Client: How does a nanobody grip a site where greasy side chains lie among acidic ones and bare strand backbone? My target is a FimD/PapC C-terminal domain-containing protein from Morganellaceae.

Target: MLKGEKAFAIIRLADNSYPPFGSIISNAKGRELGIISDDGFAWLTGINPNEEIRVSWGAEQQCVAKLPNKIEPSNKILLLCEK

Starting nanobody: QVQLQESGGGLVQAGGSLRLSCAASGSTSSIIFTGWYRQAPGKEREFVAGIYVSGKIYYADSVKGRFTISRDNAKNTVYLQMNSLKPEDTAVYYCAVFAPIDDDDDDDDDGYIIYWGQGTQVTVSS

Predicted complex (target, then binder):
Amino acid sequence: MLKGEKAFAIIRLADNSYPPFGSIISNAKGRELGIISDDGFAWLTGINPNEEIRVSWGAEQQCVAKLPNKIEPSNKILLLCEK
Amino acid sequence: QVQLQESGGGLVQAGGSLRLSCAASGSTSSIIFTGWYRQAPGKEREFVAGIYVSGKIYYADSVKGRFTISRDNAKNTVYLQMNSLKPEDTAVYYCAVFAPIDDDDDDDDDGYIIYWGQGTQVTVSS
Repeated sequence: MLKGEKAFAIIRLADNSYPPFGSIISNAKGRELGIISDDGFAWLTGINPNEEIRVSWGAEQQCVAKLPNKIEPSNKILLLCEK
Repeated sequence: QVQLQESGGGLVQAGGSLRLSCAASGSTSSIIFTGWYRQAPGKEREFVAGIYVSGKIYYADSVKGRFTISRDNAKNTVYLQMNSLKPEDTAVYYCAVFAPIDDDDDDDDDGYIIYWGQGTQVTVSS
């Protein structure tokens, strides 16, 4: 059972580009919670406020984003993902 | 729960072809994405190709034009046709699906996780 909130997110890198399609999203415990789709879009489940997530698409190609303190499932969350 | 079985790996000379299969069983009607990932020794896993339930398909740049992903819904199987293989394609290839957690019940079927196969080795000799 995966406990936590749910949200649609748009993941952006510092240069406003997106992680590649197929990038894996995981939490600090290593649980894999999502996959990057078109335009950095991802459906995330089992997430918690203020939690850190990691997005990875290969060797040394990773970034980290922090979830907001309030997660509203009906809205898209824009997340800045930093190396 | 979804269970995945990869097959079709093996040893092939550069320039050759292989076809990988990923057969899914269990709660397969709710899979929204199936993808192939690969991991060479000492390297991190990387995306290869994927197909969404809508039929939309994506490839990593390194395999475009050489690899083709396809799906047979009647068999719950996704294939990866790999042509023009190169030594740098040598890796363990994993099938992955993004699908609901089949937990108990009352279902609130909102949670999704990634299910992985055990992998199949592809070795391309020069």

Consultant: It has to cover the nonpolar surface without stranding polar groups. All structures and binding effects here come from computation, not experiment. Numbering runs sequentially along each chain, and a step's changes join the baseline, the best design so far, only if they improve it.

Client: Binder Y52 hydrogen-bonds to target S37 beside F21, F98 covers target G34 and I35, and G111 grazes target K6 and T45. Is binding preserved, improved, or reduced following Y52T/F98L/G111N?

Consultant: Preserved, in the prediction. T52 lets go and L98 keeps little contact, while N111 settles against target T45, perhaps compensating.

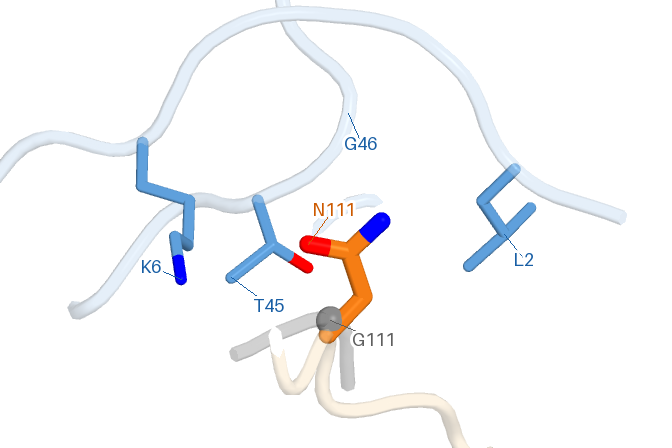
G111N near target L2, K6, T45 and G46, with the old side chain gray, the new orange and target residues blue. Throughout, dashed lines are the polar contacts of just the one model drawn; some don't hold up in repeat predictions, and the text doesn't count them.

Client: Binder F33 meets target F21 and I35, Y58 hydrogen-bonds to target D38, and Y112 lies against target W43. Does F33W/Y58K/Y112V make the binder stickier?

Consultant: No, it is predicted to be less sticky. No reliable pose emerges to show why.

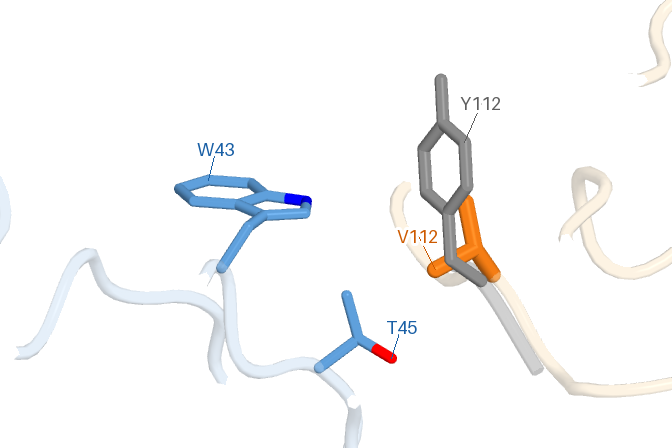
Y112V near target W43 and T45.

Client: Y52 bonds to target S37, I57 has no steady partner, and D110 grazes target K6 and T45. Does binding survive Y52F/I57Y/D110A intact?

Consultant: Yes, and predicted binding improves, making this the baseline. F52 still covers target F21 and S37, so the hydroxyl seems dispensable, but the contacts don't explain the gain.

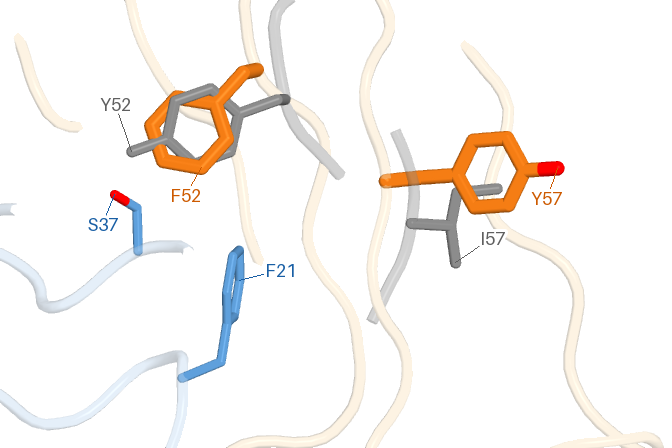
Y52F/I57Y near target F21 and S37.

Client: I32 brushes target W43, K56 forms a salt bridge with target D38, and I113 rests on target R31. How does binding fare after I32L/K56N/I113V?

Consultant: It is reduced in the model. N56 trades the salt bridge for a hydrogen bond, and binder I114 loses its backbone bond to target E32, which may be the greater cost.

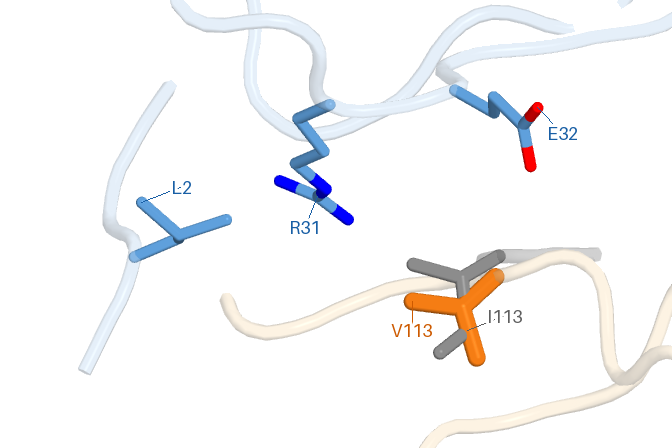
I113V near target L2, R31 and E32.

Client: F98 covers target L33, G34 and W43, D107 is free, and Y112 holds target W43 and T45. Is the binder stickier with F98P/D107M/Y112K?

Consultant: No, less sticky, by prediction. The binder shifts, P98 only grazes target I35, and K112 disengages. Removing both rings probably sacrifices nonpolar cover over the strands.

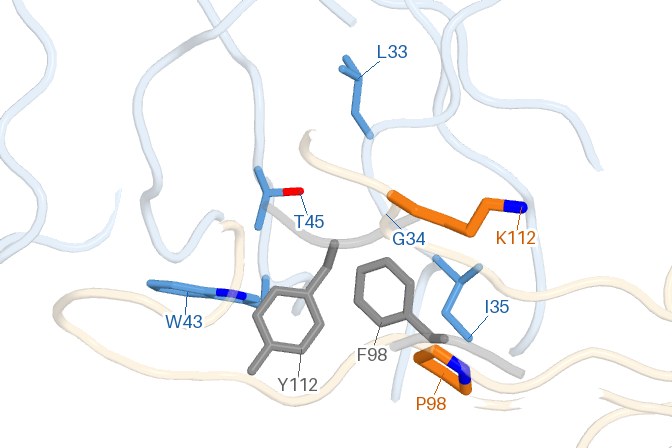
F98P/Y112K near target L33, G34, I35, W43 and T45.

Client: I32 and F98 both reach target W43, and I101 leans on target M1 and L2. Does binding survive I32T/F98L/I101G?

Consultant: No, predicted binding weakens greatly, with no dependable pose. Each change removes nonpolar bulk, and glycine may also loosen CDR3, the long binding loop.

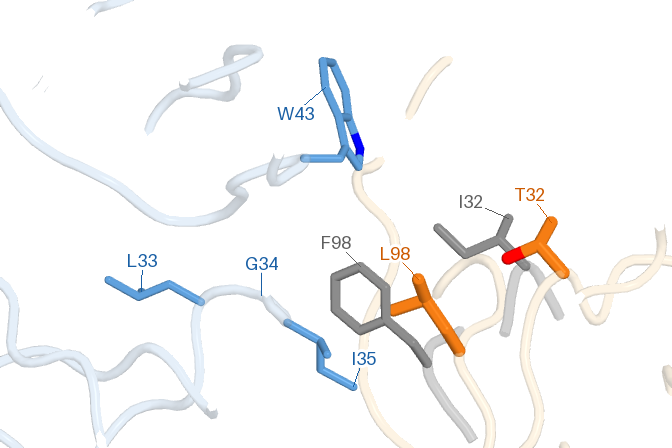
F98L/I32T near target L33, G34, I35 and W43.

Client: Y58 sits against target F21, and I113 against target R31. Is binding preserved, improved, or reduced following Y58N/I113A?

Consultant: Improved, in the model, and this becomes the baseline. N58 keeps target F21, A113 releases target R31, and F52 gains target I35. That fit may outweigh losing the K56 salt bridge and Y112's backbone bond to target T45.

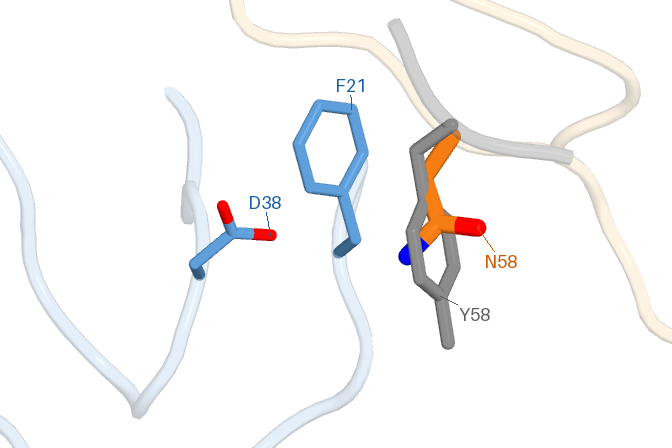
Y58N near target F21 and D38.

Client: F52 now spans target F21, I35 and S37, F98 covers target L33 through I35 and T45, and Y112 meets target K6 and T45. Does F52L/F98L/Y112S make it stickier?

Consultant: No, far less sticky, as computed. The pose moves, L52 loses target I35, L98 only skims it, and S112 detaches. These smaller side chains probably cannot replace the rings all at once.

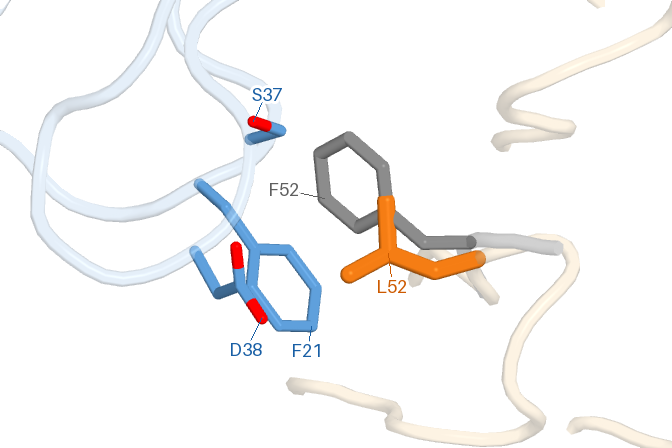
F52L near target F21, S37 and D38, with the old binder overlaid on the new pose.

Client: F52 and F98 share target I35, while D105 touches target M1. Does binding come through F52K/F98W/D105N intact?

Consultant: No, it is predicted to weaken sharply. K52 bonds to target S37 and D38 but leaves I35, W98 loses target L33 and T45, and binder F47 loses target F21. The polar gains apparently don't repay the lost packing.

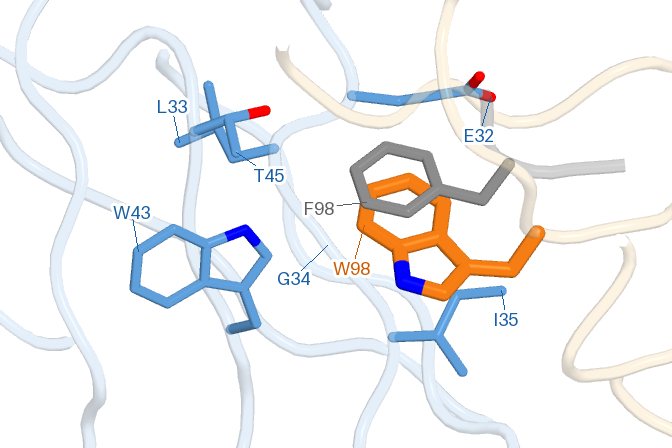
F98W near target E32, L33, G34, I35, W43 and T45.

Client: N58 touches target F21, D106 grazes target M1, and I114 nestles among target I24, E32 and I35. What happens to binding after N58A/D106W/I114Y?

Consultant: The prediction is greatly reduced binding, without a trustworthy pose. Tyrosine may be too large for the I114 site, though that change isn't isolated.

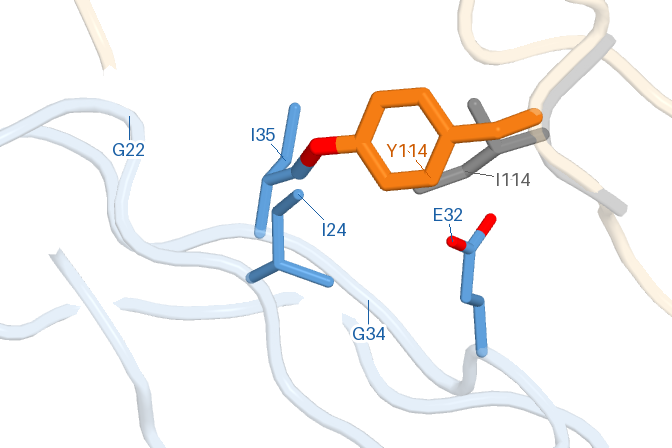
I114Y near target G22, I24, E32, G34 and I35.

Client: Y57 brushes target F21, N58 rests on it, and Y112 meets target K6 and T45. Is Y57F/N58Y/Y112W stickier?

Consultant: No, it is expected to be far less sticky, and its placement is uncertain. Earlier baselines accommodate Y58, so the bulk of W112 is a plausible suspect.

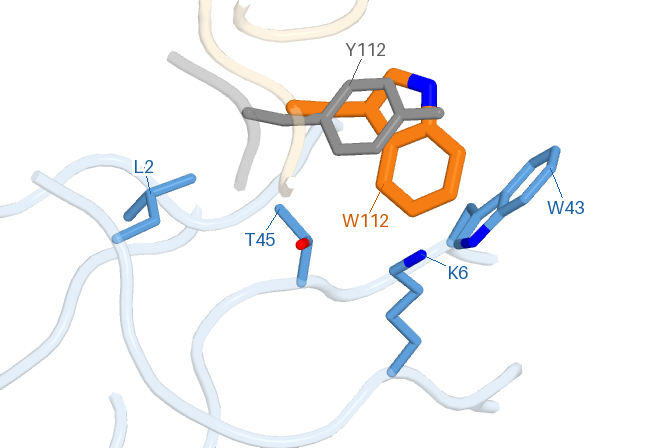
Y112W near target L2, K6, W43 and T45.

Client: K56 now only skims target F21, S37 and D38, as D106 does target M1. Does binding survive K56N/D106W?

Consultant: Yes, intact in the model, so the baseline stays. N56 hydrogen-bonds to target D38, and W106 finds no partner. This suggests that the earlier losses involving these changes stem from their companions.

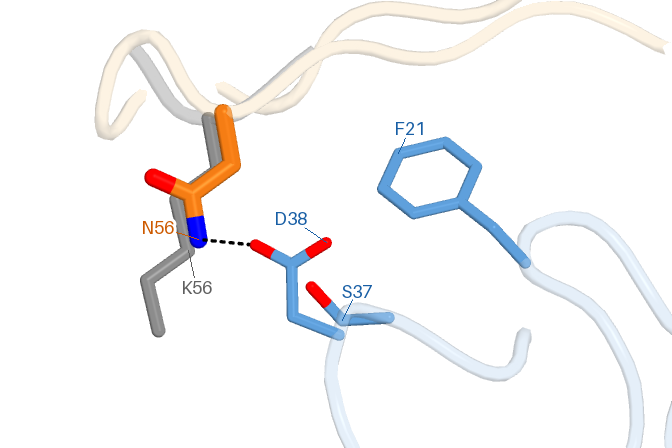
K56N near target F21, S37 and D38.

Client: F52 and F98 both contact target I35, and Y57 grazes target F21. Is binding preserved, improved, or reduced following F52W/Y57I/F98M?

Consultant: Greatly reduced, by prediction. In a shifted pose, W52 loses target I35, M98 keeps only that residue, and binder Y112 leaves target T45. The larger ring may push the binder out of place.

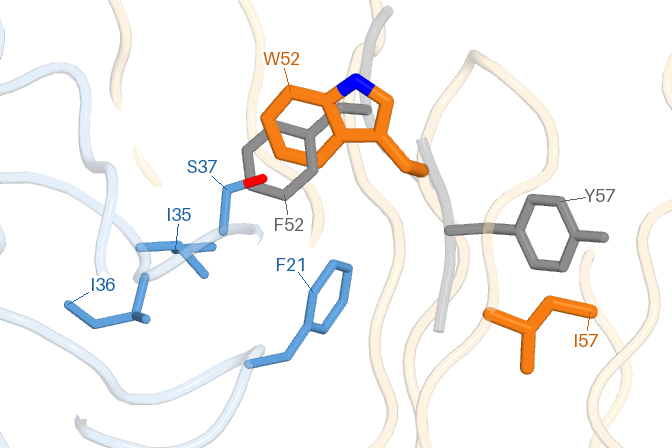
F52W/Y57I near target F21, I35, I36 and S37.

Client: I101 lightly touches target L2, and D106 target M1. Does I101V/D106M make the binder stickier?

Consultant: No, about equally sticky, as modelled. V101 rests on target L2 and M106 is unengaged, suggesting that this edge tolerates some variation.

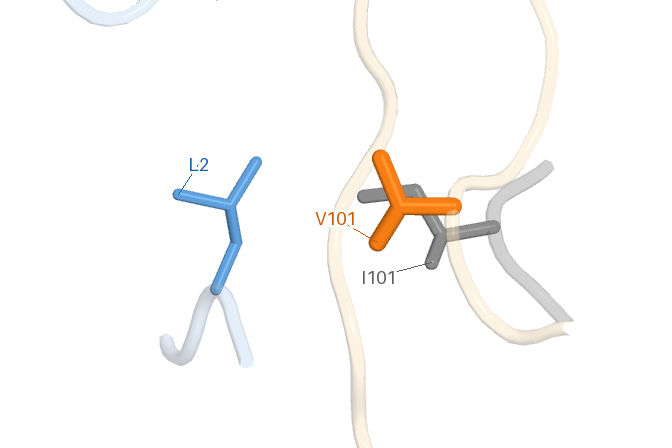
I101V near target L2.

Client: G50 just reaches target F21, F98 lies over target L33 through I35, and D103 is free. Does binding survive G50L/F98N/D103N intact?

Consultant: No, computed binding weakens severely, and no pose is convincing. Leucine might crowd target F21, while asparagine may suit the nonpolar strand surface poorly.

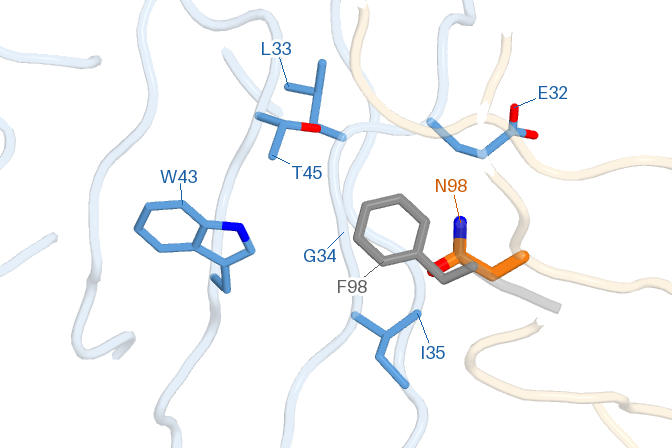
F98N near target E32, L33, G34, I35, W43 and T45.

Client: K56 skims target F21, S37 and D38, F98 covers that same strand and target T45, and D106 grazes target M1. How does binding respond to K56Q/F98M/D106Y?

Consultant: It improves in the prediction, giving a new baseline. Q56 hydrogen-bonds to target S37, M98 retains target G34 and I35, and Y106 has no steady contact. Binder Y112 regains its backbone bond to target T45. The added bonds may help, though no single change can take the credit.

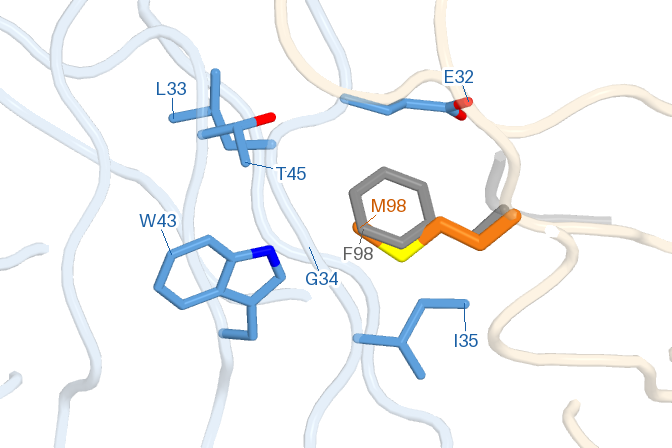
F98M near target E32, L33, G34, I35, W43 and T45.

Client: I32 brushes target W43, N58 meets target F21, and D109 forms a salt bridge with target K6. Is the binder stickier with I32L/N58H/D109Y?

Consultant: No, less sticky in the model. L32 and H58 keep the same partners, but Y109 has none, so the lost charge pair is the likely cause.

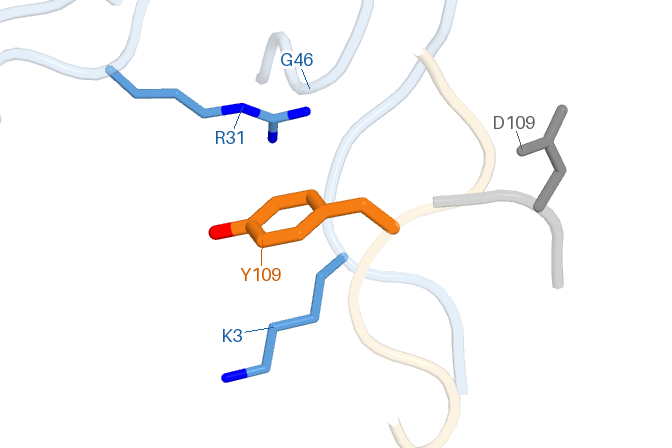
D109Y near target K3, R31 and G46, with the old binder overlaid on the new pose.

Client: Which design comes out best?

Consultant: The one carrying Y52F/K56Q/I57Y/Y58N/F98M/D106Y/D110A/I113A. It is predicted to bind far better than the start, with a confidently modelled interface.

Final design: QVQLQESGGGLVQAGGSLRLSCAASGSTSSIIFTGWYRQAPGKEREFVAGIFVSGQYNYADSVKGRFTISRDNAKNTVYLQMNSLKPEDTAVYYCAVMAPIDDDDYDDDAGYAIYWGQGTQVTVSS

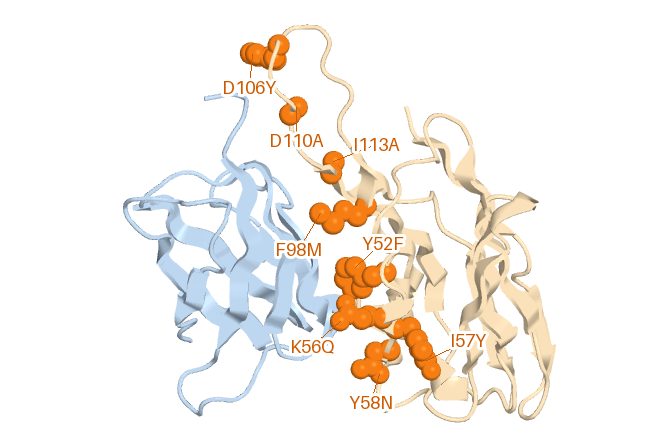
The final complex, with the target pale blue, the binder pale orange and side chains differing from the start as orange spheres.

Client: So what does this target want from a binder?

Consultant: The predictions favor nonpolar cover over target F21, I24 and I35, supplied by binder F33, F52, M98 and I114 together with framework residues Y37, F47 and W116. Phenylalanine suits position 52, methionine or phenylalanine suits 98, and asparagine suffices at 58. Around that core they favor polar partners: Q56 for target S37, acidic D109 for target K6, Y37 for the backbone of target G22, W116 for target E32, and the Y112 backbone for target T45.

They disfavor designs that replace Y112, put tyrosine at 114, place lysine or tryptophan at 52, or strip too much nonpolar bulk, even when salt bridges appear in return. Because the changes come in groups, these preferences for single positions remain inferences.